User: A proline sits in a helix among the lysines of this binding site, on an Rrf2 family transcriptional regulator from Flavobacteriia.

Target sequence: MLSKSSTYAIRAVLFLSLNSDDEKKYNPKSIAEIIDIPAPFLAKTLQELTKRNIISSRKGRNGGFYLTDADRQNSMISIVAAIDGLEKFQGCSLGLPVCDSENPCPIHHLVSPLRNKLVGELTNKTIASFSKEIKEGHTHLF

Starting minibinder, the initial parent sequence: SLRGVLEAFSEYISANLYDATLTEHLEFVNEQIARAKEEGGENAEELLEKLYELKALVEADLAKGDPDDFSYDIIDMFFASFEFLMENA

In silico complex, binder last:
Amino acid sequence: MLSKSSTYAIRAVLFLSLNSDDEKKYNPKSIAEIIDIPAPFLAKTLQELTKRNIISSRKGRNGGFYLTDADRQNSMISIVAAIDGLEKFQGCSLGLPVCDSENPCPIHHLVSPLRNKLVGELTNKTIASFSKEIKEGHTHLF
Amino acid sequence: SLRGVLEAFSEYISANLYDATLTEHLEFVNEQIARAKEEGGENAEELLEKLYELKALVEADLAKGDPDDFSYDIIDMFFASFEFLMENA
């Protein structure tokens, strides 16, 4: 349901939510080494998230990426929207041009409720909410 | 081939792009210009156009006198050059 690109983006943002602020910034190589993902891909991903105002960055000496408290209030779905767009959650899982409750593909009734549940949870929950669960030991990132 | 330039850009973007100074950016760009000139060919010529544009952006911001206050246009041009290399190196 989530692309590899979106999964890497989510992991990086949650890492930054837990570990960064405007006085503790991270470059893409450092993040990639800690969470074990490809560094050059991550650099592009973090820049895109910055352009969409989901995370923050500073250029030059002592530069890098971080989250402010305001950034932590961004929805989890905003990460997926910035990286993959949302069209993939509106199309057919089998790639048919028409697929809805009136013209279902063979798996529509199975997939659609699960997809809607996922989108709903990511829409209604913040980055802070997910990183709090990690901090409290209920979920893990590593 | 331009594979060496691609690898250099990949490392530089991930390790240095956001925390290097304008002087360091200029040094890196000049190194890649030299490598592209040595390589030659149609793809190297197109890369050189991008690198000279990037160099001009870096030099313009250096002339302003604050090595840490530089345009995101430089960042965007680094990524444009890297994307070209990924497609053509």
């Amino acid at each position: 349901m989530l692309s590899k690109s979106s999964t890497y983006a989510i992991r990086a943002v949650l890492f930054l939510s837990l570990n960064s602020d405007d006085e503790k910034k991270y470059n893409p190589k450092s993040i990639a080494e800690i969470i074990d993902i490809p560094a050059p891909f991550l650099a592009k991903t973090l820049q895109e998230l910055t352009k969409r105002n989901i995370i923050s960055s500073r250029k030059g000496r002592n530069g890098g990426f971080y989250l402010t408290d305001a950034d932590r209030q961004n929805s989890m779905i905003s990460i997926v929207a910035a990286i993959d767009g949302l069209e993939k959650f509106q199309g057919c899982s089998l790639g048919l041009p028409v697929c809805d409750s009136e013209n279902p593909c063979p798996i529509h009734h199975l997939v659609s409720p699960l997809r809607n549940k996922l989108v709903g949870e990511l829409t209604n929950k913040t980055i802070a909410s997910f990183s709090k669960e990690i901090k409290e030991g209920h979920t893990h990132l590593f | 081939s331009l594979r060496g330039v691609l690898e250099a850009f990949s490392e530089y973007i991930s390790a240095n792009l956001y925390d290097a100074t304008l002087t360091e950016h200029l040094e890196f760009v000049n190194e890649q210009i030299a490598r592209a000139k040595e390589e030659g060919g149609e793809n190297a010529e197109e890369l050189l156009e991008k690198l000279y544009e990037l160099k001009a952006l870096v030099e313009a911001d250096l002339a302003k006198g604050d090595p840490d206050d530089f345009s995101y246009d430089i960042i965007d041009m680094f990524f444009a050059s890297f994307e070209f290399l990924m497609e053509n190196a």

Model: Every structure and every shift in binding here is computed, with no measurement to confirm it. Each step is compared with the parent sequence, the best design so far. Swapped residues belong to the binder, and the partners they touch belong to the target.

User: A15 touches target K29 and F70 touches K59, while their backbones hydrogen-bond to N27 and K59, respectively. Does A15G+F70L improve predicted binding?

Model: No, predicted binding is worse. No reliable pose emerges, so contacts cannot show which swap is responsible.

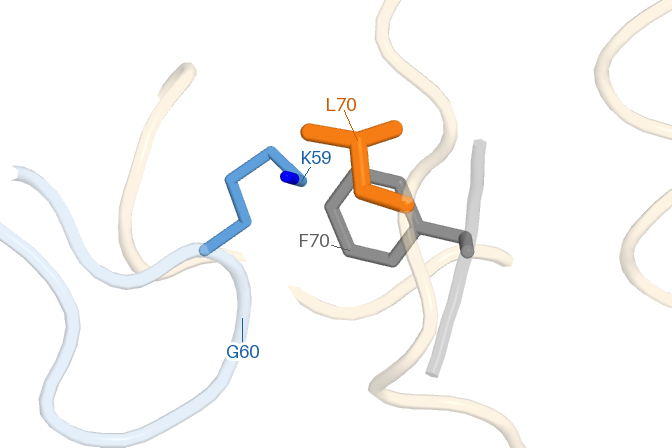
F70L beside target K59 and G60, with the old side chain gray, the new one orange and target residues blue. Each close-up shows one of several predicted models, with close polar atoms joined by dashes; the discussion ignores those that don't recur across predictions.

User: I13 grazes target P28 and A43, and F79 lies against A43, K44 and Q47. Does modelled binding survive I13D+F79Y intact?

Model: No, it is predicted to weaken sharply. The binder's placement is uncertain, but a charge or hydroxyl near nonpolar A43 may be costly.

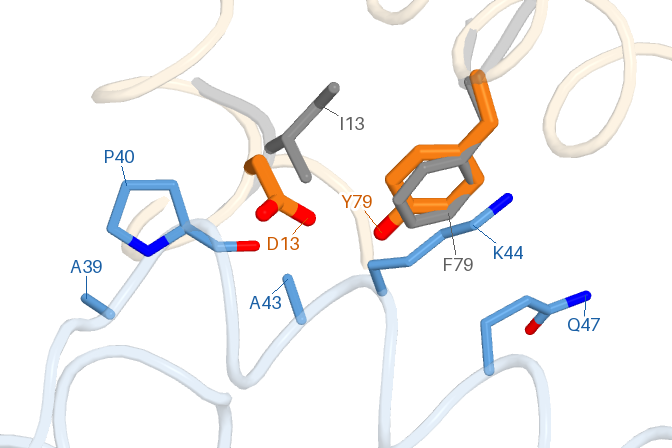
I13D+F79Y laid onto the parent's pose, near target P40, A43, K44 and Q47.

User: S14 nestles against target K29 and A39, bonding backbone to backbone with K29. D68 forms a salt bridge and hydrogen bond with R61. Should S14I+D68Q be avoided?

Model: Yes, predicted binding drops steeply, leaving no dependable pose. Crowding at 14 and lost charge at 68 could both contribute.

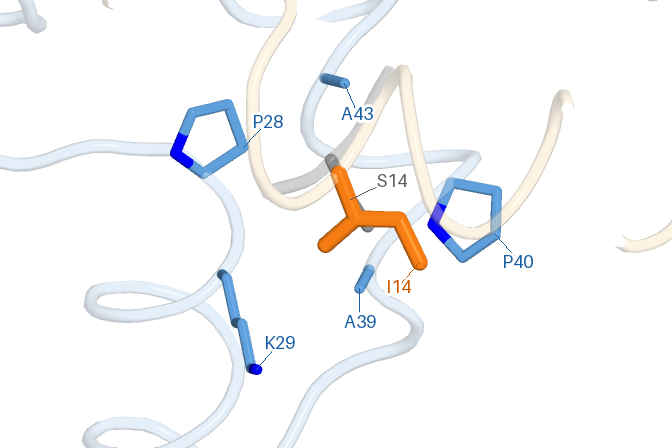
S14I among target P28, K29 and A39.

User: S10 brushes target P40, and E11 forms a salt bridge with K29. Is S10D+E11K expected to bind less or more avidly than the parent sequence?

Model: Less avidly, by prediction. The geometry is unresolved, though K11 might repel target K29.

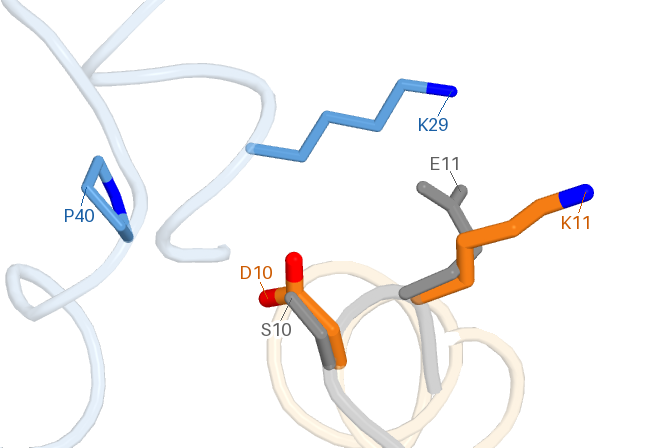
S10D+E11K beside target K29 and P40.

User: I13 skims target P28 and A43, while E83 pairs with K44. Does I13V+E83P compromise predicted binding?

Model: Yes, computed binding suffers, and no clear pose results. Proline cannot keep the salt bridge and may distort the binder's fourth helix, though its effect is not separated from valine's.

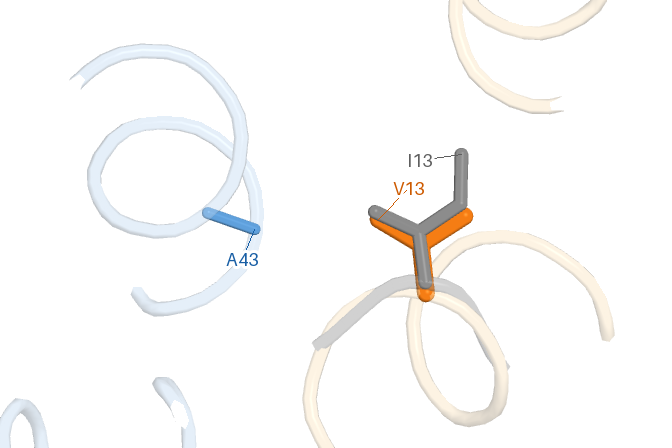
I13V beside target A43.

User: S10 lightly touches target P40, and F82 rests on it. Is S10M+F82L a stronger or weaker binder in the predictions?

Model: Neither, it is predicted about on par. Neither new residue holds a steady contact, and binder D68 loses its hydrogen bond to the R61 backbone. Phenylalanine at 82 apparently contributes little.

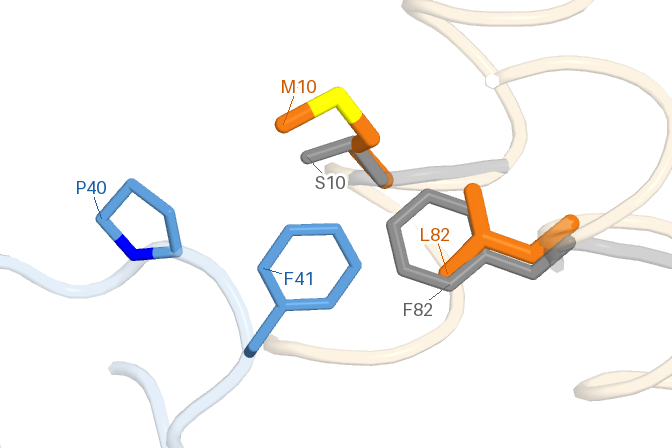
S10M+F82L near target P40 and F41.

User: D19, in a binder loop, sits against target G63. Does D19E improve predicted binding?

Model: No, predicted binding stays about the same. The longer glutamate keeps G63 and reaches N27 with a hydrogen bond, which may merely replace bonds to water.

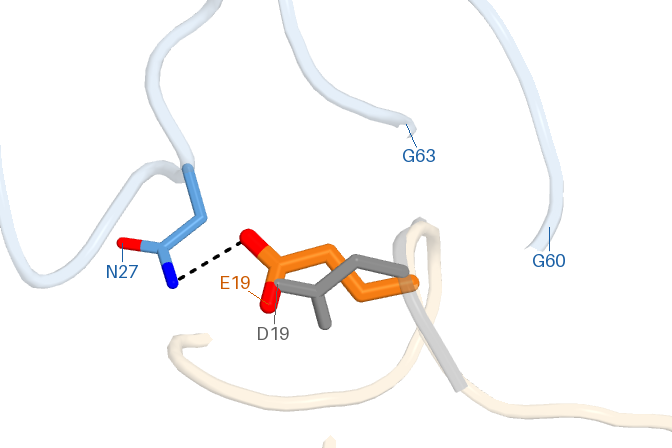
D19E with target N27, G60 and G63.

User: With D19 on target G63 and E83 paired with K44, does modelled binding survive D19E+E83Y intact?

Model: Yes, it is predicted intact. E19 again bonds to N27, and Y83 leans on K44, so packing may substitute for the salt bridge.

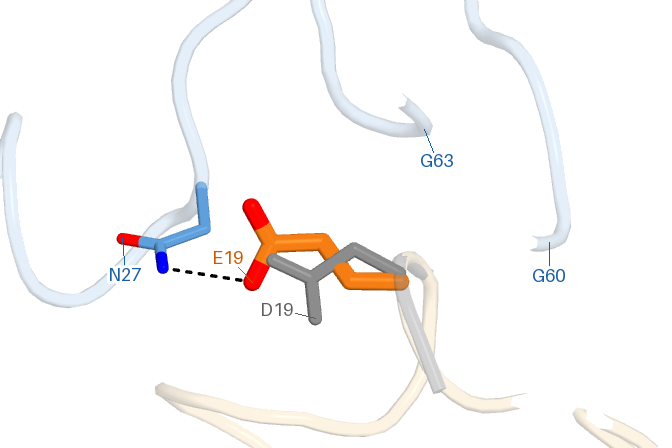
D19E near target N27, G60 and G63.

User: S14 fits against target K29 and A39. Should S14I alone be avoided?

Model: Yes, predicted binding drops. There is no trustworthy pose, but branched isoleucine plausibly crowds the spot where the backbones meet. The steeper fall with S14I+D68Q suggests that D68Q carries its own cost.

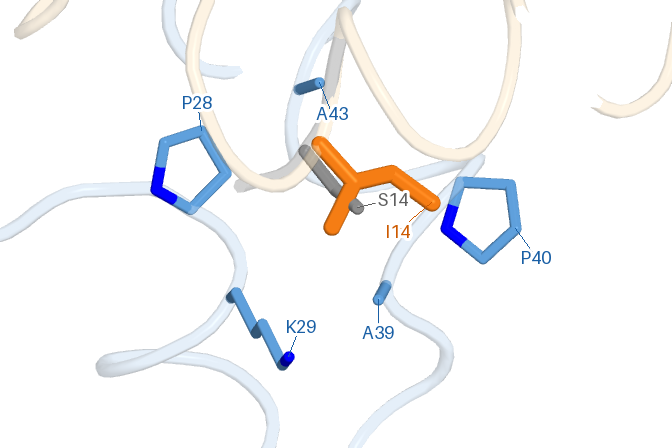
S14I beside target K29, A39 and P40.

User: F70 lies along target K59, and F82 on P40. Is F70Y+F82L expected to bind less or more avidly?

Model: About equally, by prediction. Y70 keeps the packing and backbone bond with K59, L82 has no lasting contact, and binder Y72 gains a bond to the S57 backbone. The added hydroxyl seems tolerated.

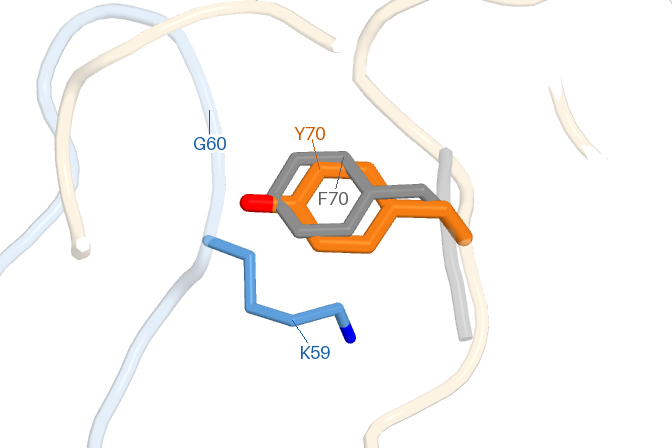
F70Y beside target K59 and G60.

User: S14 adjoins target K29 and A39, while D76 grazes Q47. Does S14D+D76N compromise predicted binding?

Model: Yes, computed binding suffers badly, with no settled pose. Burying a carboxylate at 14 could be the cause, but D76N may contribute.

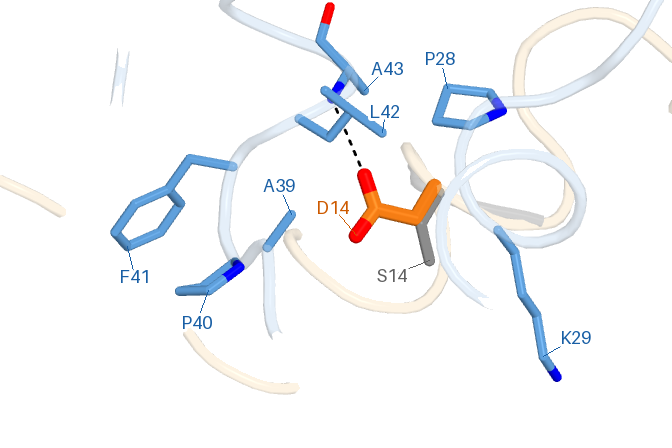
S14D among target P28, K29, A39 and P40.

User: E11 and E83 form salt bridges with target K29 and K44, respectively. Is E11Y+E83W predicted stronger or weaker?

Model: Far weaker in the predictions, and the binder cannot be placed reliably. Since tyrosine is tolerated at 83, the trouble may be losing E11, losing both bridges together, or tryptophan's bulk.

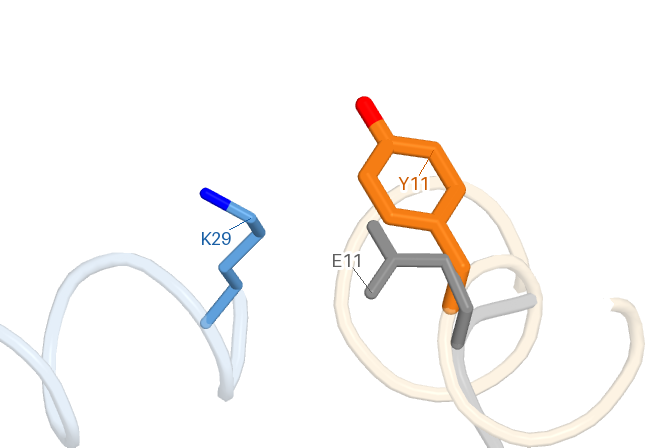
E11Y beside target K29.

User: Loop residue F70 meets target K59 through packing and a backbone hydrogen bond. Does F70I improve predicted binding?

Model: Yes, predicted binding goes up, and F70I enters the parent sequence. I70 keeps both interactions, and binder Y18 now also touches K59. A compact, beta-branched side chain may help the loops settle around that lysine.

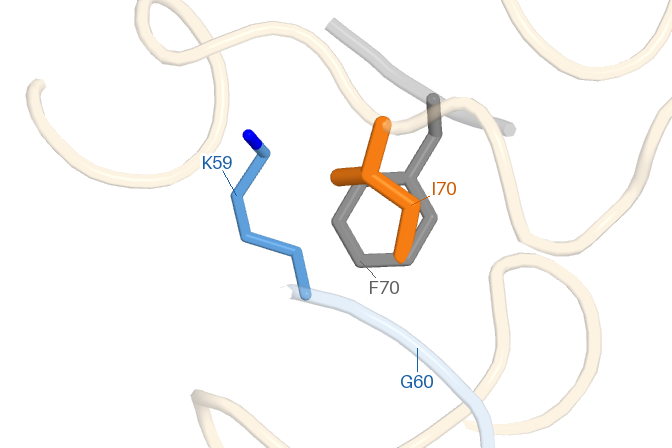
F70I beside target K59 and G60.

User: F79 covers target A43, K44 and Q47. Does modelled binding survive F79I intact?

Model: Yes, it is predicted intact, though the parent sequence keeps F79. I79 loses A43, but binder D76 gains a hydrogen bond to Q47 and E83 presses against K44, perhaps compensating.

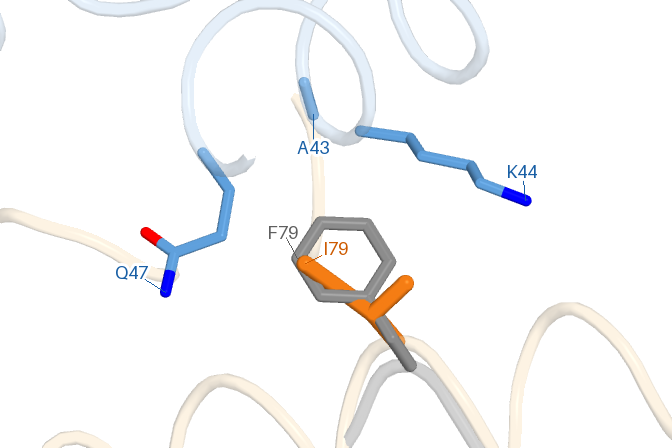
F79I against target A43, K44 and Q47.

User: S14 sits against target K29 and A39. Y18 touches Q47, S57, K59 and F65, with hydrogen bonds to Q47 and, through the backbones, G60. Should S14D+Y18F be avoided?

Model: Yes, predicted binding plunges, and no convincing pose remains. Both variants carrying S14D fare badly, which casts suspicion on it, although Y18F also removes a bonding hydroxyl.

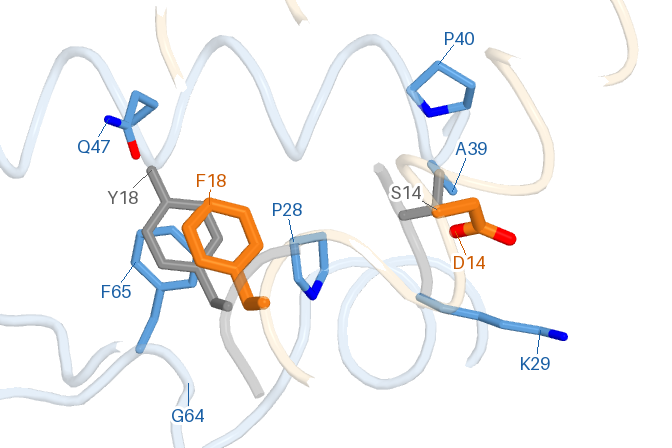
S14D+Y18F with target K29, A39, Q47 and F65.

User: D19 touches target G63, and F82 touches P40. Is D19E+F82W expected to bind less or more avidly?

Model: Far more avidly, by prediction, and both swaps join the parent sequence. E19 adds a hydrogen bond to N27, W82 spans P40 and F41, and binder S10 and I13 close onto P40. D19E alone is neutral in the earlier parent, so the larger ring covering this nonpolar patch is the likelier cause, although F82W is not tested alone.

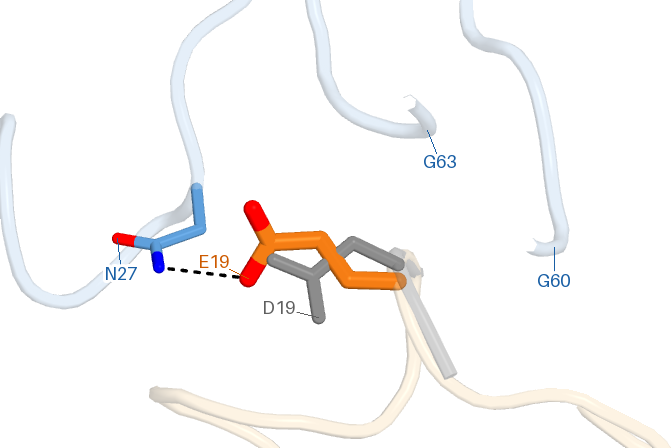
D19E alongside target N27, G60 and G63.

User: Y18 now rests on target F65 and bonds to the G60 backbone. Y72 touches Q47, T50 and K59 and hydrogen-bonds to S57. Does Y18Q+Y72E compromise predicted binding?

Model: No, it is a predicted improvement, and both swaps carry forward. Q18 keeps G60 and F65. E72 hydrogen-bonds to Q47 and forms a salt bridge with K59, while binder I70 loses its backbone bond to that lysine. Charge pairing may explain the gain, but neither swap is isolated.

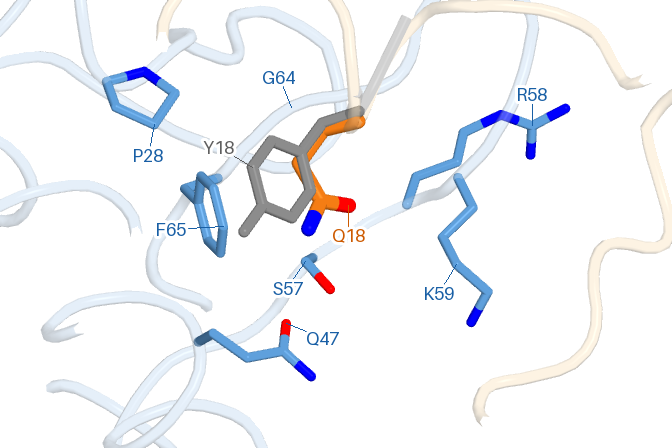
Y18Q among target Q47, S57, K59 and F65.

User: S10 now rests on target P40, and E19 on G63. Is S10D+E19G predicted stronger or weaker?

Model: Neither, computed binding is about level, so the parent sequence stays. D10 keeps P40, while G19 only skims the target loop from G60 to G63. The side chain at 19 appears dispensable.

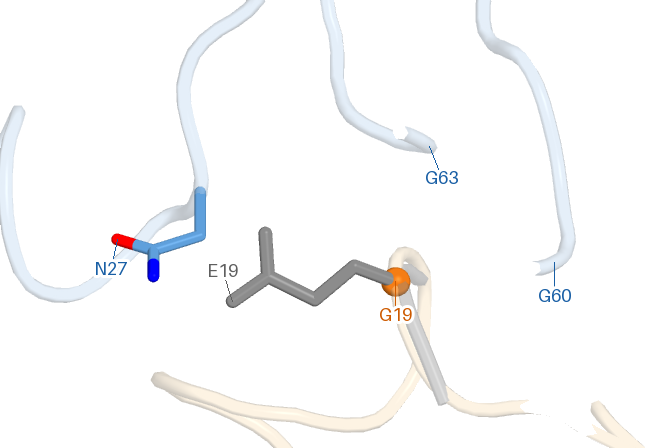
E19G near target N27, G60 and G63.

User: S14 tucks against target K29 and A39, and F79 against A43, K44 and Q47. Does S14N+F79Y improve predicted binding?

Model: No, predicted binding is worse. N14 keeps the backbone bond to K29 but loses its packing, while Y79 keeps its neighbors and bonds to the A43 backbone. Binder S10 and I13 lose their hold on P40, and I75 on Q47, suggesting that one or both larger residues wedge the surfaces apart.

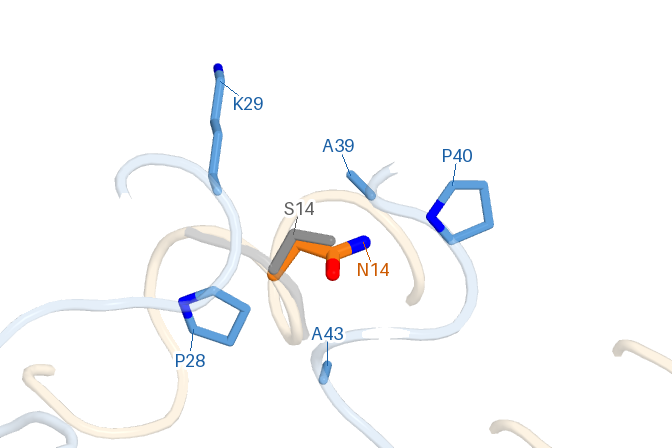
S14N among target K29, A39 and P40.

User: Which design comes out best overall?

Model: The one carrying Y18Q+D19E+F70I+Y72E+F82W, which has a confidently modelled interface and is predicted to bind far better than the start.

Its sequence: SLRGVLEAFSEYISANLQEATLTEHLEFVNEQIARAKEEGGENAEELLEKLYELKALVEADLAKGDPDDISEDIIDMFFASWEFLMENA

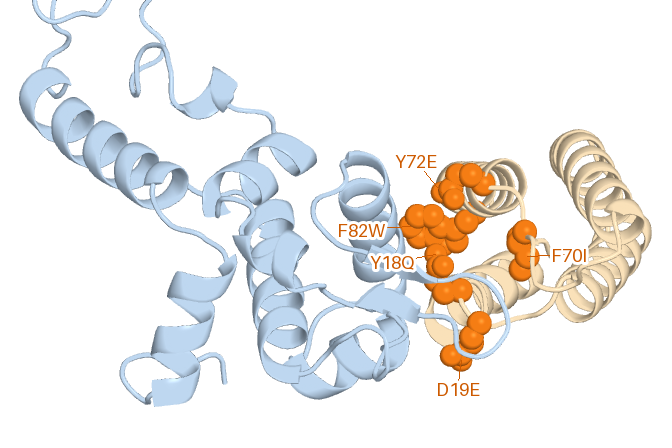
The whole final complex, with the target pale blue, the binder pale orange and side chains that differ from the start as orange spheres.

User: What does this target want from a binder?

Model: The predictions favor nonpolar packing bordered by acidic side chains. On the binder's fourth helix, that means tryptophan at 82 over target P40 and F41, and phenylalanine or isoleucine at 79 against K44 and Q47. Binder E11, D68, E72, D76 and E83 pair with target K29, R61, K59, K51 and K44, respectively.

They also favor a small serine at binder position 14, where the backbones meet, and isoleucine at 70 beside target K59. Glutamine at 18 preserves the backbone bond to target G60, while binder positions 10 and 19 are permissive.

The clearest thing to avoid is a larger residue at 14. On the less certain evidence of paired swaps, the predictions also disfavor removing the acid at 11 or 68, and placing aspartate at 13, tyrosine at 79 or proline at 83.